The target is a DUF2325 domain-containing protein from Marispirochaeta.

Target sequence: MKIVIAGGIKSMERQYKELSRQHGAKCTLFNRNVPDLAKRIRNANAVIVFTNEVSHKMASNCSKTCKKYSICIRRLSSSSMCKLEQALTEIVSNQKSA

Starting nanobody, numbered sequentially rather than by an antibody scheme: QVQLQESGGGLEQPGGSLRLSCATSGVISSLSRVGWYRQAPGKQRELVATFYNDDDTEYADFVEGRFTISRDNAKNTVYLQMNGLRPEDTAVYYCHALLYDARRNVTYDYWGQGTQVTVSS

The predicted pose of the binder on its target:
């Protein structure tokens, strides 16, 4: 299962990836709006946006992409490891494999 | 529930061709994604080619223009035309579909049983 994280603290990337792995997810981090962000995230199972840590333009880009490509999106006001874990648990519980 | 059934695998010589088919029990246009993955022995499953729900396609870099994904919406069938086969293309090929149910906030991943493609060395 692939998760994209938009925002967060770059020096915490290893911790984000390890926490994701513990929940059965592979994490890719984007801490800024980049060219072709939509094409970079459209193959994800879910996108987590740290709303206080991204520009309005980046948040809008993520929201529009997830709507267009039918991707689950979660918006968090805090990048704490506790809040990230709560979001990962909820996302994983809402993924069904057949 | 979406059910996926692959067919068309087999044994080929290097440079040969195969056409894989994936019959779906669901409407292809309602899926978020539908396409092909492969898994060689001792390797992780990897994307080969997919349709997105805007009809755009994506191919893995290793495809190098040799494979073409296509679909027939009336038959609810997705195809993979494989040309220029190489021994390193030897793998089990899986049909994959993803459906996001926004009302329930649930994402469904559907996998076929796989079809073996073997390219002799």
């Amino acid at each position: 299962m692939k998760i994209v994280i938009a925002g967060g603290i770059k020096s915490m990337e290893r911790q984000y990836k390890e926490l994701s792995r513990q929940h059965g997810a592979k994490c890719t981090l984007f801490n800024r709006n980049v060219p072709d962000l939509a094409k970079r995230i459209r193959n994800a199972n879910a996108v987590i946006v740290f709303t206080n840590e991204v520009s309005h333009k980046m948040a809008s880009n993520c929201s529009k992409t997830c709507k267009k490509y039918s991707i689950c999106i979660r918006r968090l006001s805090s990048s704490s490891m506790c809040k990230l874990e709560q979001a990962l648990t909820e996302i994983v519980s809402n993924q069904k494999s057949a | 529930q979406v059910q996926l059934q692959e067919s068309g695998g087999g044994l080929e010589q290097p440079g040969g061709s195969l056409r894989l088919s994936c019959a779906t029990s669901g409407v292809i246009s309602s899926l978020s994604r539908v396409g092909w993955y492969r898994q060689a022995p001792g390797k992780q499953r990897e994307l080969v080619a997919t349709f997105y729900n805007d009809d755009d396609t994506e191919y893995a870099d290793f495809v190098e223009g040799r494979f073409t994904i296509s679909r027939d919406n009336a038959k609810n069938t997705v195809y993979l035309q494989m040309n220029g086969l190489r021994p390193e293309d030897t793998a089990v090929y899986y049909c994959h579909a993803l459906l996001y149910d926004a009302r329930r906030n649930v994402t469904y991943d559907y996998w076929g049983q796989g079809t073996q493609v073997t390219v002799s060395s």

Every structure and binding effect below is a computed estimate, and none has been measured.

The first step is Tyr52Phe + Asp109Ser. In the nanobody's CDR2, Tyr52 rests against the target's Arg42, Asn43 and Tyr69. In CDR3, Asp109 hydrogen-bonds to target Asn45 and pairs its backbone with Lys96 and Ala98. Together, the substitutions yield a looser predicted binder. Phe52 loses touch with Asn43, and Ser109 keeps only the Lys96 pairing. Serine may be too short to anchor the loop, though either change could be responsible. The starting design remains the template on which the next step builds.

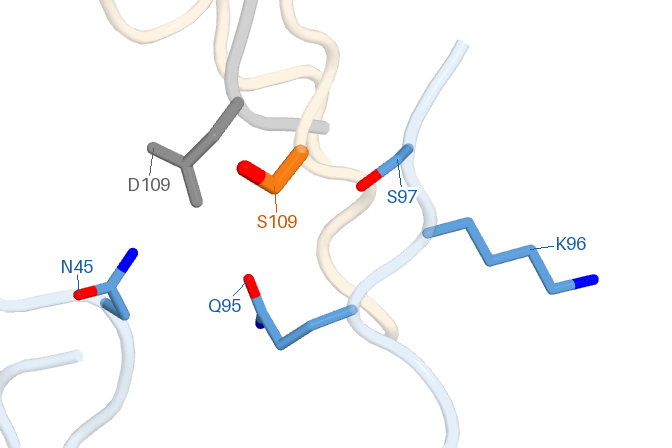
Asp109Ser beside target Asn45, Gln95, Lys96 and Ser97, with the old side chain gray, the new one orange and target residues blue. Dashes in these pictures mark polar contacts in a single prediction; the text counts only contacts that most of the models share.

Arg104Thr changes a CDR3 residue that has no lasting contact with the target. The computed verdict is improved binding. Threonine makes no steady contact either, but the binder's Glu58 gains a salt bridge to target Arg42. The contacts offer no direct explanation, although shedding a positive charge may suit a target rich in lysine and arginine. This becomes the template.

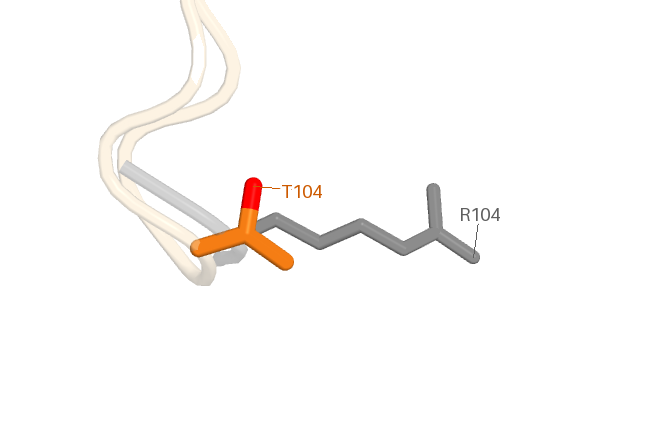
Arg104Thr, with no target residue close enough to draw.

Next comes Ser32Lys + Tyr52Asp. Ser32, in CDR1, hydrogen-bonds to the backbone of target Ser70, while Tyr52 covers Arg42, Asn43 and Tyr69. Per the model, the pair probably impairs recognition severely, and no reliable pose emerges. Lysine may crowd a close approach to the backbone, and aspartate gives up an aromatic packing surface. The template stays.

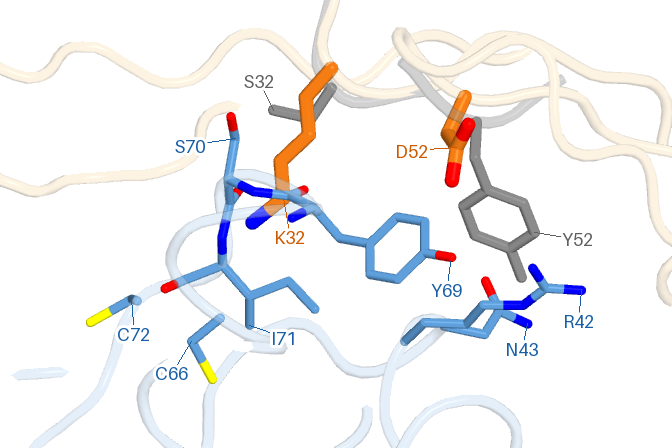
Ser32Lys + Tyr52Asp laid onto the template's pose, near target Arg42, Asn43, Tyr69 and Ser70.

Glu58Tyr + Thr107Gly alters two loops. Glu58 in CDR2 forms the salt bridge to target Arg42. Thr107 in CDR3 pairs its backbone with target Asn94 and Lys96 and leans on Gln95. The result is a far looser predicted binder that cannot be placed with confidence, so it is dropped. Tyrosine cannot supply the charge, and glycine may make the paired stretch too flexible.

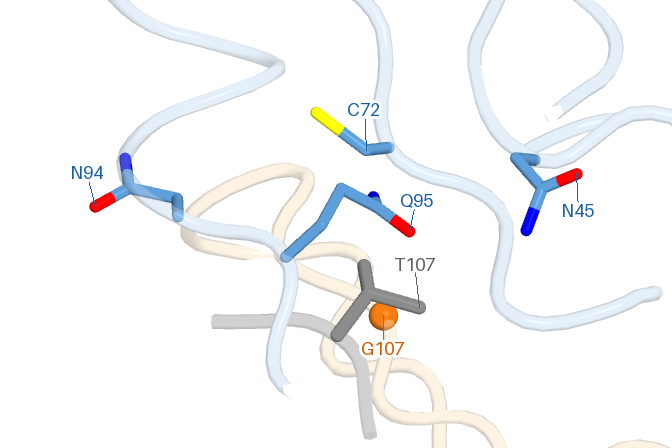
Thr107Gly laid onto the template's pose, near target Asn45, Cys72, Asn94 and Gln95.

Tyr100Asn replaces the CDR3 ring that lies across target Ser70, Ile71 and Cys72. The verdict is sharply reduced predicted binding, again without a dependable pose. A small polar amide probably cannot cover this partly hydrophobic patch as a broad ring does. Tyr100 stays.

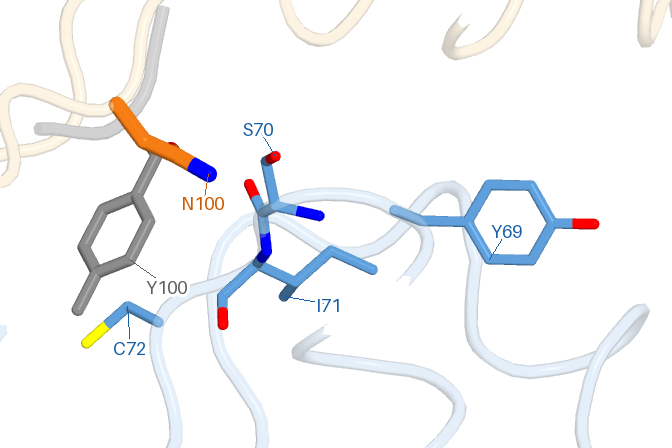
Tyr100Asn laid onto the template's pose, near target Tyr69, Ser70, Ile71 and Cys72.

Tyr52Phe now returns alone, removing only the hydroxyl from the ring that meets target Arg42, Asn43 and Tyr69. Per the model, it probably enhances recognition. Phenylalanine keeps all that packing, while the binder's Ser32 settles against Ser70 and its Glu58 gains a hydrogen bond to Asn43. The site appears to need the ring but not the hydroxyl, which casts suspicion on Asp109Ser in the first step. Phe52 joins the template.

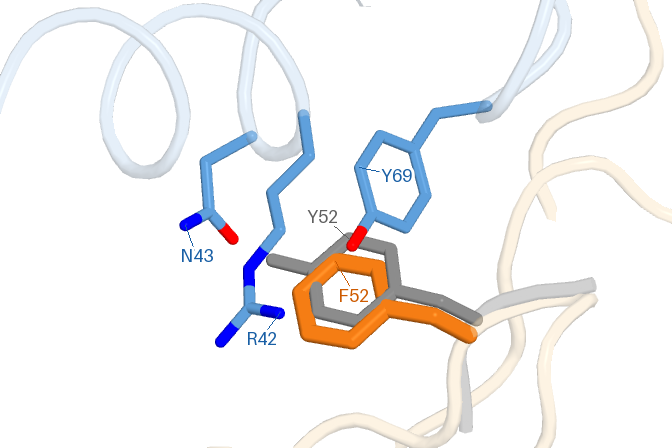
Tyr52Phe beside target Arg42, Asn43 and Tyr69.

Asn105Asp + Val106Asn changes neighbors in CDR3. Asn105 only grazes target Arg74 and Asn94, and Val106 sits against Lys96. The pair yields a much looser predicted binder and is discarded. Asp105 gains a salt bridge to Arg74 and Asn106 still meets Lys96, but framework residue Trp111 loses its backbone hydrogen bond to target Ala98. Perhaps losing valine, which favors extended strands, unsettles the pairing by more than a salt bridge can repay.

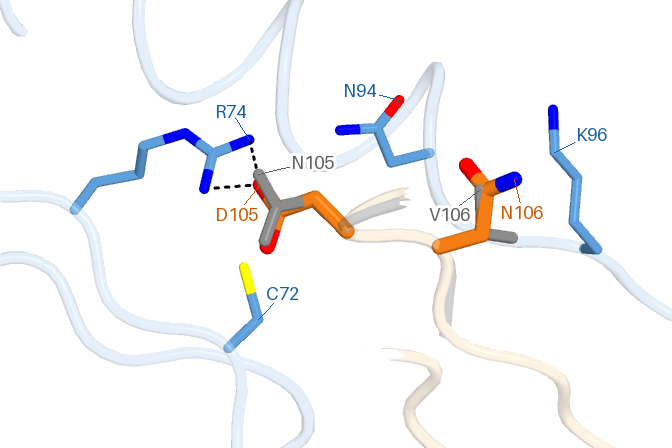
Asn105Asp + Val106Asn beside target Cys72, Arg74, Asn94 and Lys96.

Further along CDR3 is Tyr108Trp + Tyr110Leu. Tyr108 contacts target Lys96, and Tyr110 contacts Ala98. The modelled verdict is improved binding. Trp108 spreads over Lys96, Ser97 and Ala98, whereas Leu110 hardly reaches Ala98. The larger ring's coverage of the strand is a plausible reason, though the two effects cannot be separated. Both enter the template.

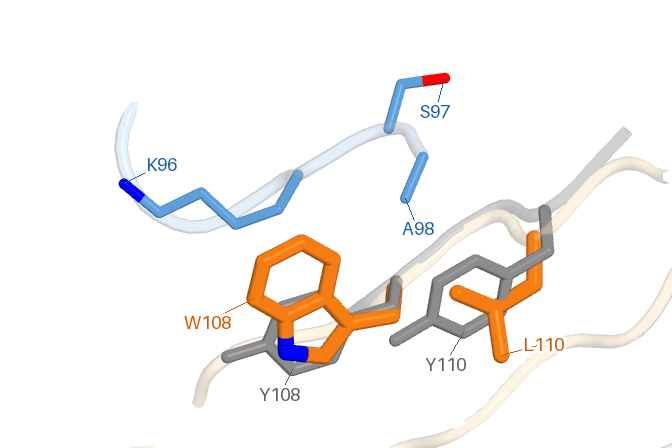
Tyr108Trp + Tyr110Leu beside target Lys96, Ser97 and Ala98.

Asn53Met changes a CDR2 residue that hydrogen-bonds to the backbone of target Lys68 and touches Tyr69. Per the model, recognition is probably left intact. Methionine gives up the hydrogen bond but lies against both Tyr69 and Ser70, apparently an even trade. With nothing gained, the template keeps Asn53.

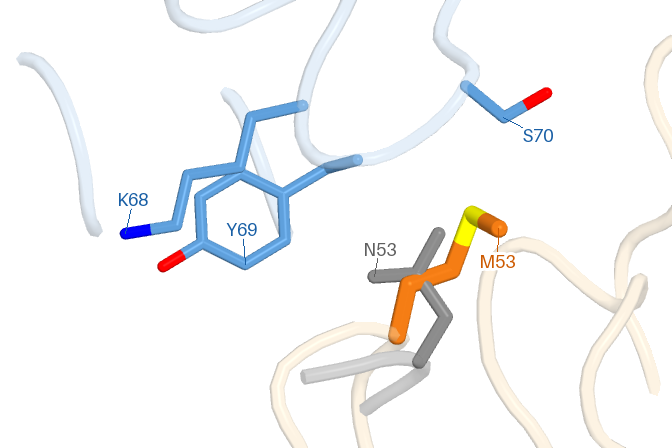
Asn53Met beside target Lys68, Tyr69 and Ser70.

Asn53Glu puts a negative charge at the same spot, beside target Lys68 and Tyr69. It yields a far looser predicted binder and is not kept. Glu53 hydrogen-bonds to Ser70 in place of the old contacts, and the binder's Asp109 loses its hydrogen bonds to Asn45 and Gln95. Since methionine manages without the Lys68 bond, charge is the likelier problem, with the binder's acidic Asp54 right next door.

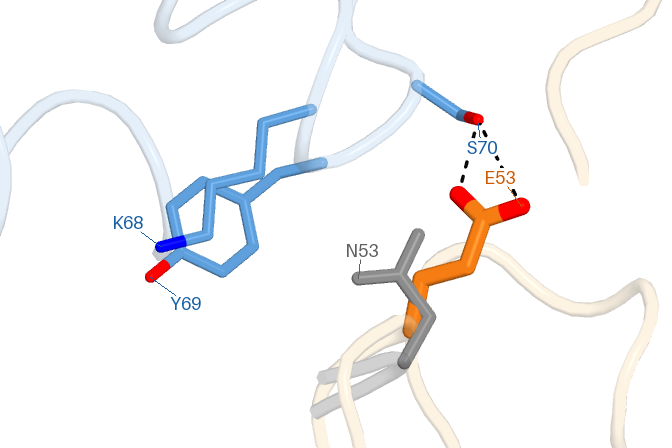
Asn53Glu beside target Lys68, Tyr69 and Ser70.

Tyr100Arg + Asp109Phe follows, both in CDR3. Tyr100 covers target Ser70, Ile71 and Cys72, and Asp109 hydrogen-bonds to Asn45 and Gln95 alongside its backbone pairing. The verdict is greatly reduced predicted binding. Arg100 misses Ile71, and the binder's Ser32 parts from Ser70. Phe109 keeps the backbone pairing but merely presses against Asn45 and Gln95. Each side chain seems mismatched, one charged on a partly hydrophobic patch and one nonpolar among amides. Neither is carried forward.

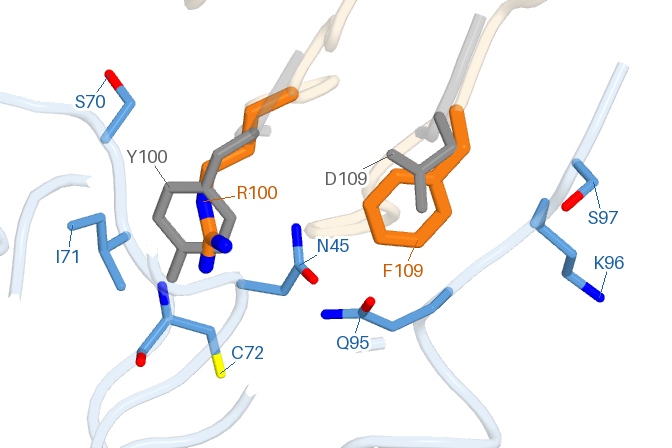
Tyr100Arg + Asp109Phe beside target Asn45, Ser70, Ile71, Cys72 and Gln95.

Leu98Ile reshapes a CDR3 residue that lightly brushes target Ala44, Asn45 and Ile71. Per the model, it probably impairs recognition. Isoleucine brushes only Asn45, the binder's Asp109 loses its bonds to Asn45 and Gln95, and Ser32 switches from the backbone of target Ser70 to that of Tyr69. Branching closer to the backbone may nudge these better-connected residues out of place. Leu98 stays.

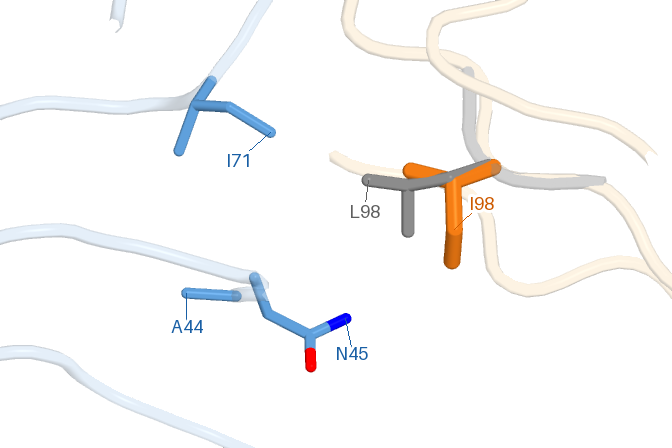
Leu98Ile beside target Ala44, Asn45 and Ile71.

Ser32Gly + Arg33Tyr changes CDR1. Ser32 bonds to and rests on target Ser70, and Arg33 hydrogen-bonds to the backbone of Arg42, Asn43 and Ala44. The pair yields a far looser predicted binder with no trustworthy pose, and the template is unchanged. Arginine is well suited to the exposed carbonyls where a helix ends, a role tyrosine is unlikely to fill, but losing the serine may matter too.

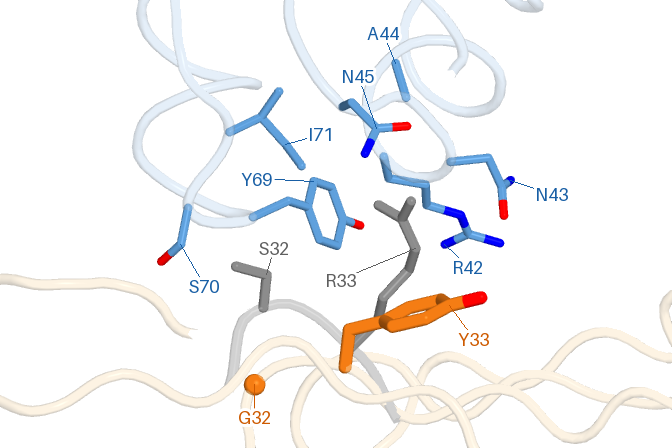
Ser32Gly + Arg33Tyr laid onto the template's pose, near target Arg42, Asn43, Ala44 and Ser70.

Asn53Asp keeps the shape of the residue that meets target Lys68 and Tyr69 but swaps its amide for a carboxylate. The computed verdict is severely reduced binding, with the pose left uncertain. Aspartate cannot donate a hydrogen bond to a backbone carbonyl and would probably be repelled by it, consistent with the glutamate result. It is set aside.

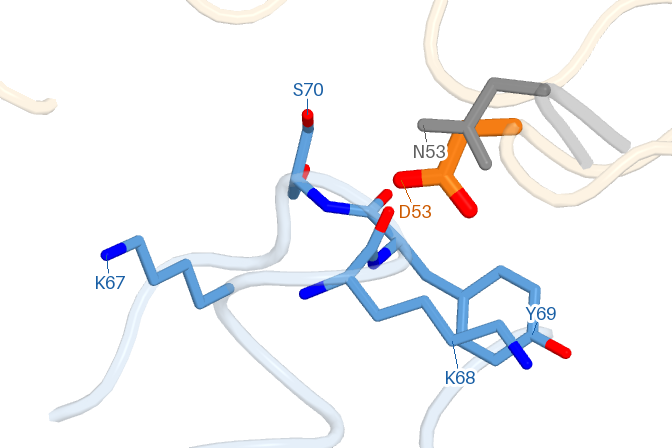
Asn53Asp laid onto the template's pose, near target Lys67, Lys68, Tyr69 and Ser70.

Ser32Pro + Asp109Glu replaces the CDR1 serine bonded to target Ser70 and the CDR3 aspartate bonded to Asn45 and Gln95. Per the model, recognition probably suffers badly. Pro32 touches Tyr69 and Ser70 without hydrogen bonding, and the binder's Arg33 shifts from Asn43 toward Tyr69, Ser70 and Ile71. Glu109 retains only the backbone pairing, suggesting that length matters here as well as charge. Either change could carry the cost, and both are dropped.

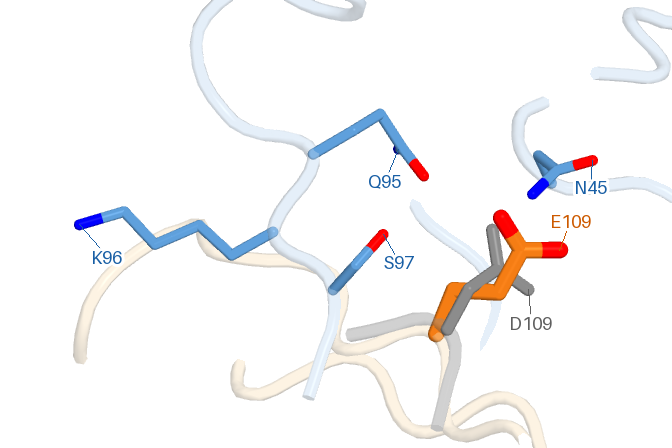
Asp109Glu beside target Asn45, Gln95, Lys96 and Ser97.

Trp108Asn shrinks the CDR3 side chain that spans target Lys96, Ser97 and Ala98. It yields a much looser predicted binder, and no convincing pose is found. Although the neighboring residues supply the backbone pairing, the strand seems to need a broad ring lying over it as well. Trp108 stays.

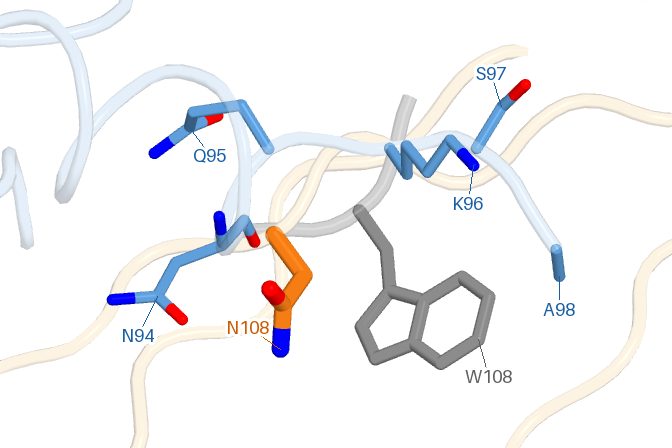
Trp108Asn laid onto the template's pose, near target Lys96, Ser97 and Ala98.

Asn53Trp brings a large ring to the CDR2 position beside target Lys68 and Tyr69. The verdict is sharply reduced predicted binding. Tryptophan touches Tyr69 and Ser70 just as methionine did, but the binder's Trp108 loses Ser97 and Ala98, and Asp109 loses Gln95. The rigid bulk may tilt the nanobody enough to disturb CDR3. The template stands.

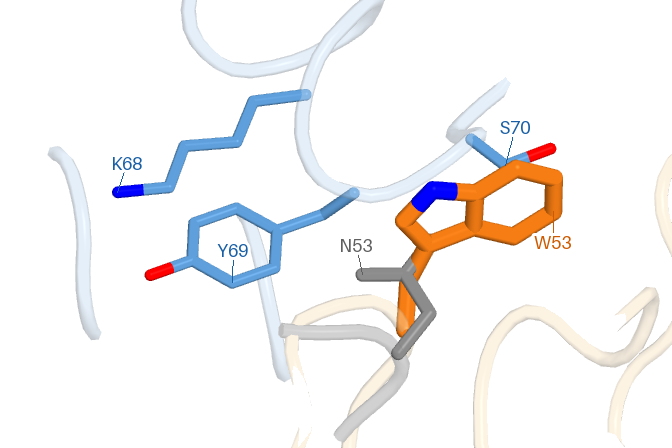
Asn53Trp beside target Lys68, Tyr69 and Ser70.

The best design overall carries Tyr52Phe + Arg104Thr + Tyr108Trp + Tyr110Leu. It is predicted to bind far better than the starting nanobody, with a confidently modelled interface.

Final sequence: QVQLQESGGGLEQPGGSLRLSCATSGVISSLSRVGWYRQAPGKQRELVATFFNDDDTEYADFVEGRFTISRDNAKNTVYLQMNGLRPEDTAVYYCHALLYDARTNVTWDLWGQGTQVTVSS

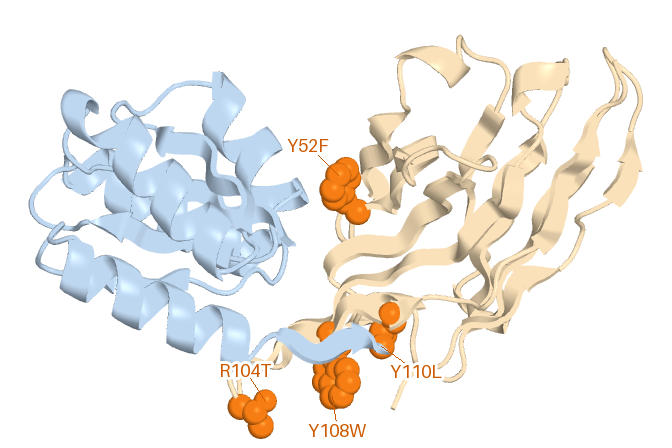
The final complex, with the target pale blue, the binder pale orange and the side chains that differ from the start as orange spheres.

The predictions favor a binder that pairs its backbone with the target's Asn94 to Ala98 stretch, through Thr107, Asp109 and Trp111. They favor aromatic rings at three binder positions: phenylalanine at 52 against Arg42, Asn43 and Tyr69, tyrosine at 100 over Ser70 to Cys72, and tryptophan at 108 over Lys96 to Ala98. The preferred polar contacts are closely fitted, with Ser32 and Arg33 reaching target backbone and Asp109 reaching Asn45 and Gln95. Acidic residues at 54, 56 and 58 meet the target's Lys68 and Arg42, although only 58 was varied, and never alone.

Position 53 accepts asparagine or methionine, 98 prefers leucine to isoleucine, and 104 does better with threonine than arginine. The predictions argue against an acid or a bulky ring at 53, small polar replacements for the aromatic rings, and new contacts that come at the expense of the CDR3 backbone pairing.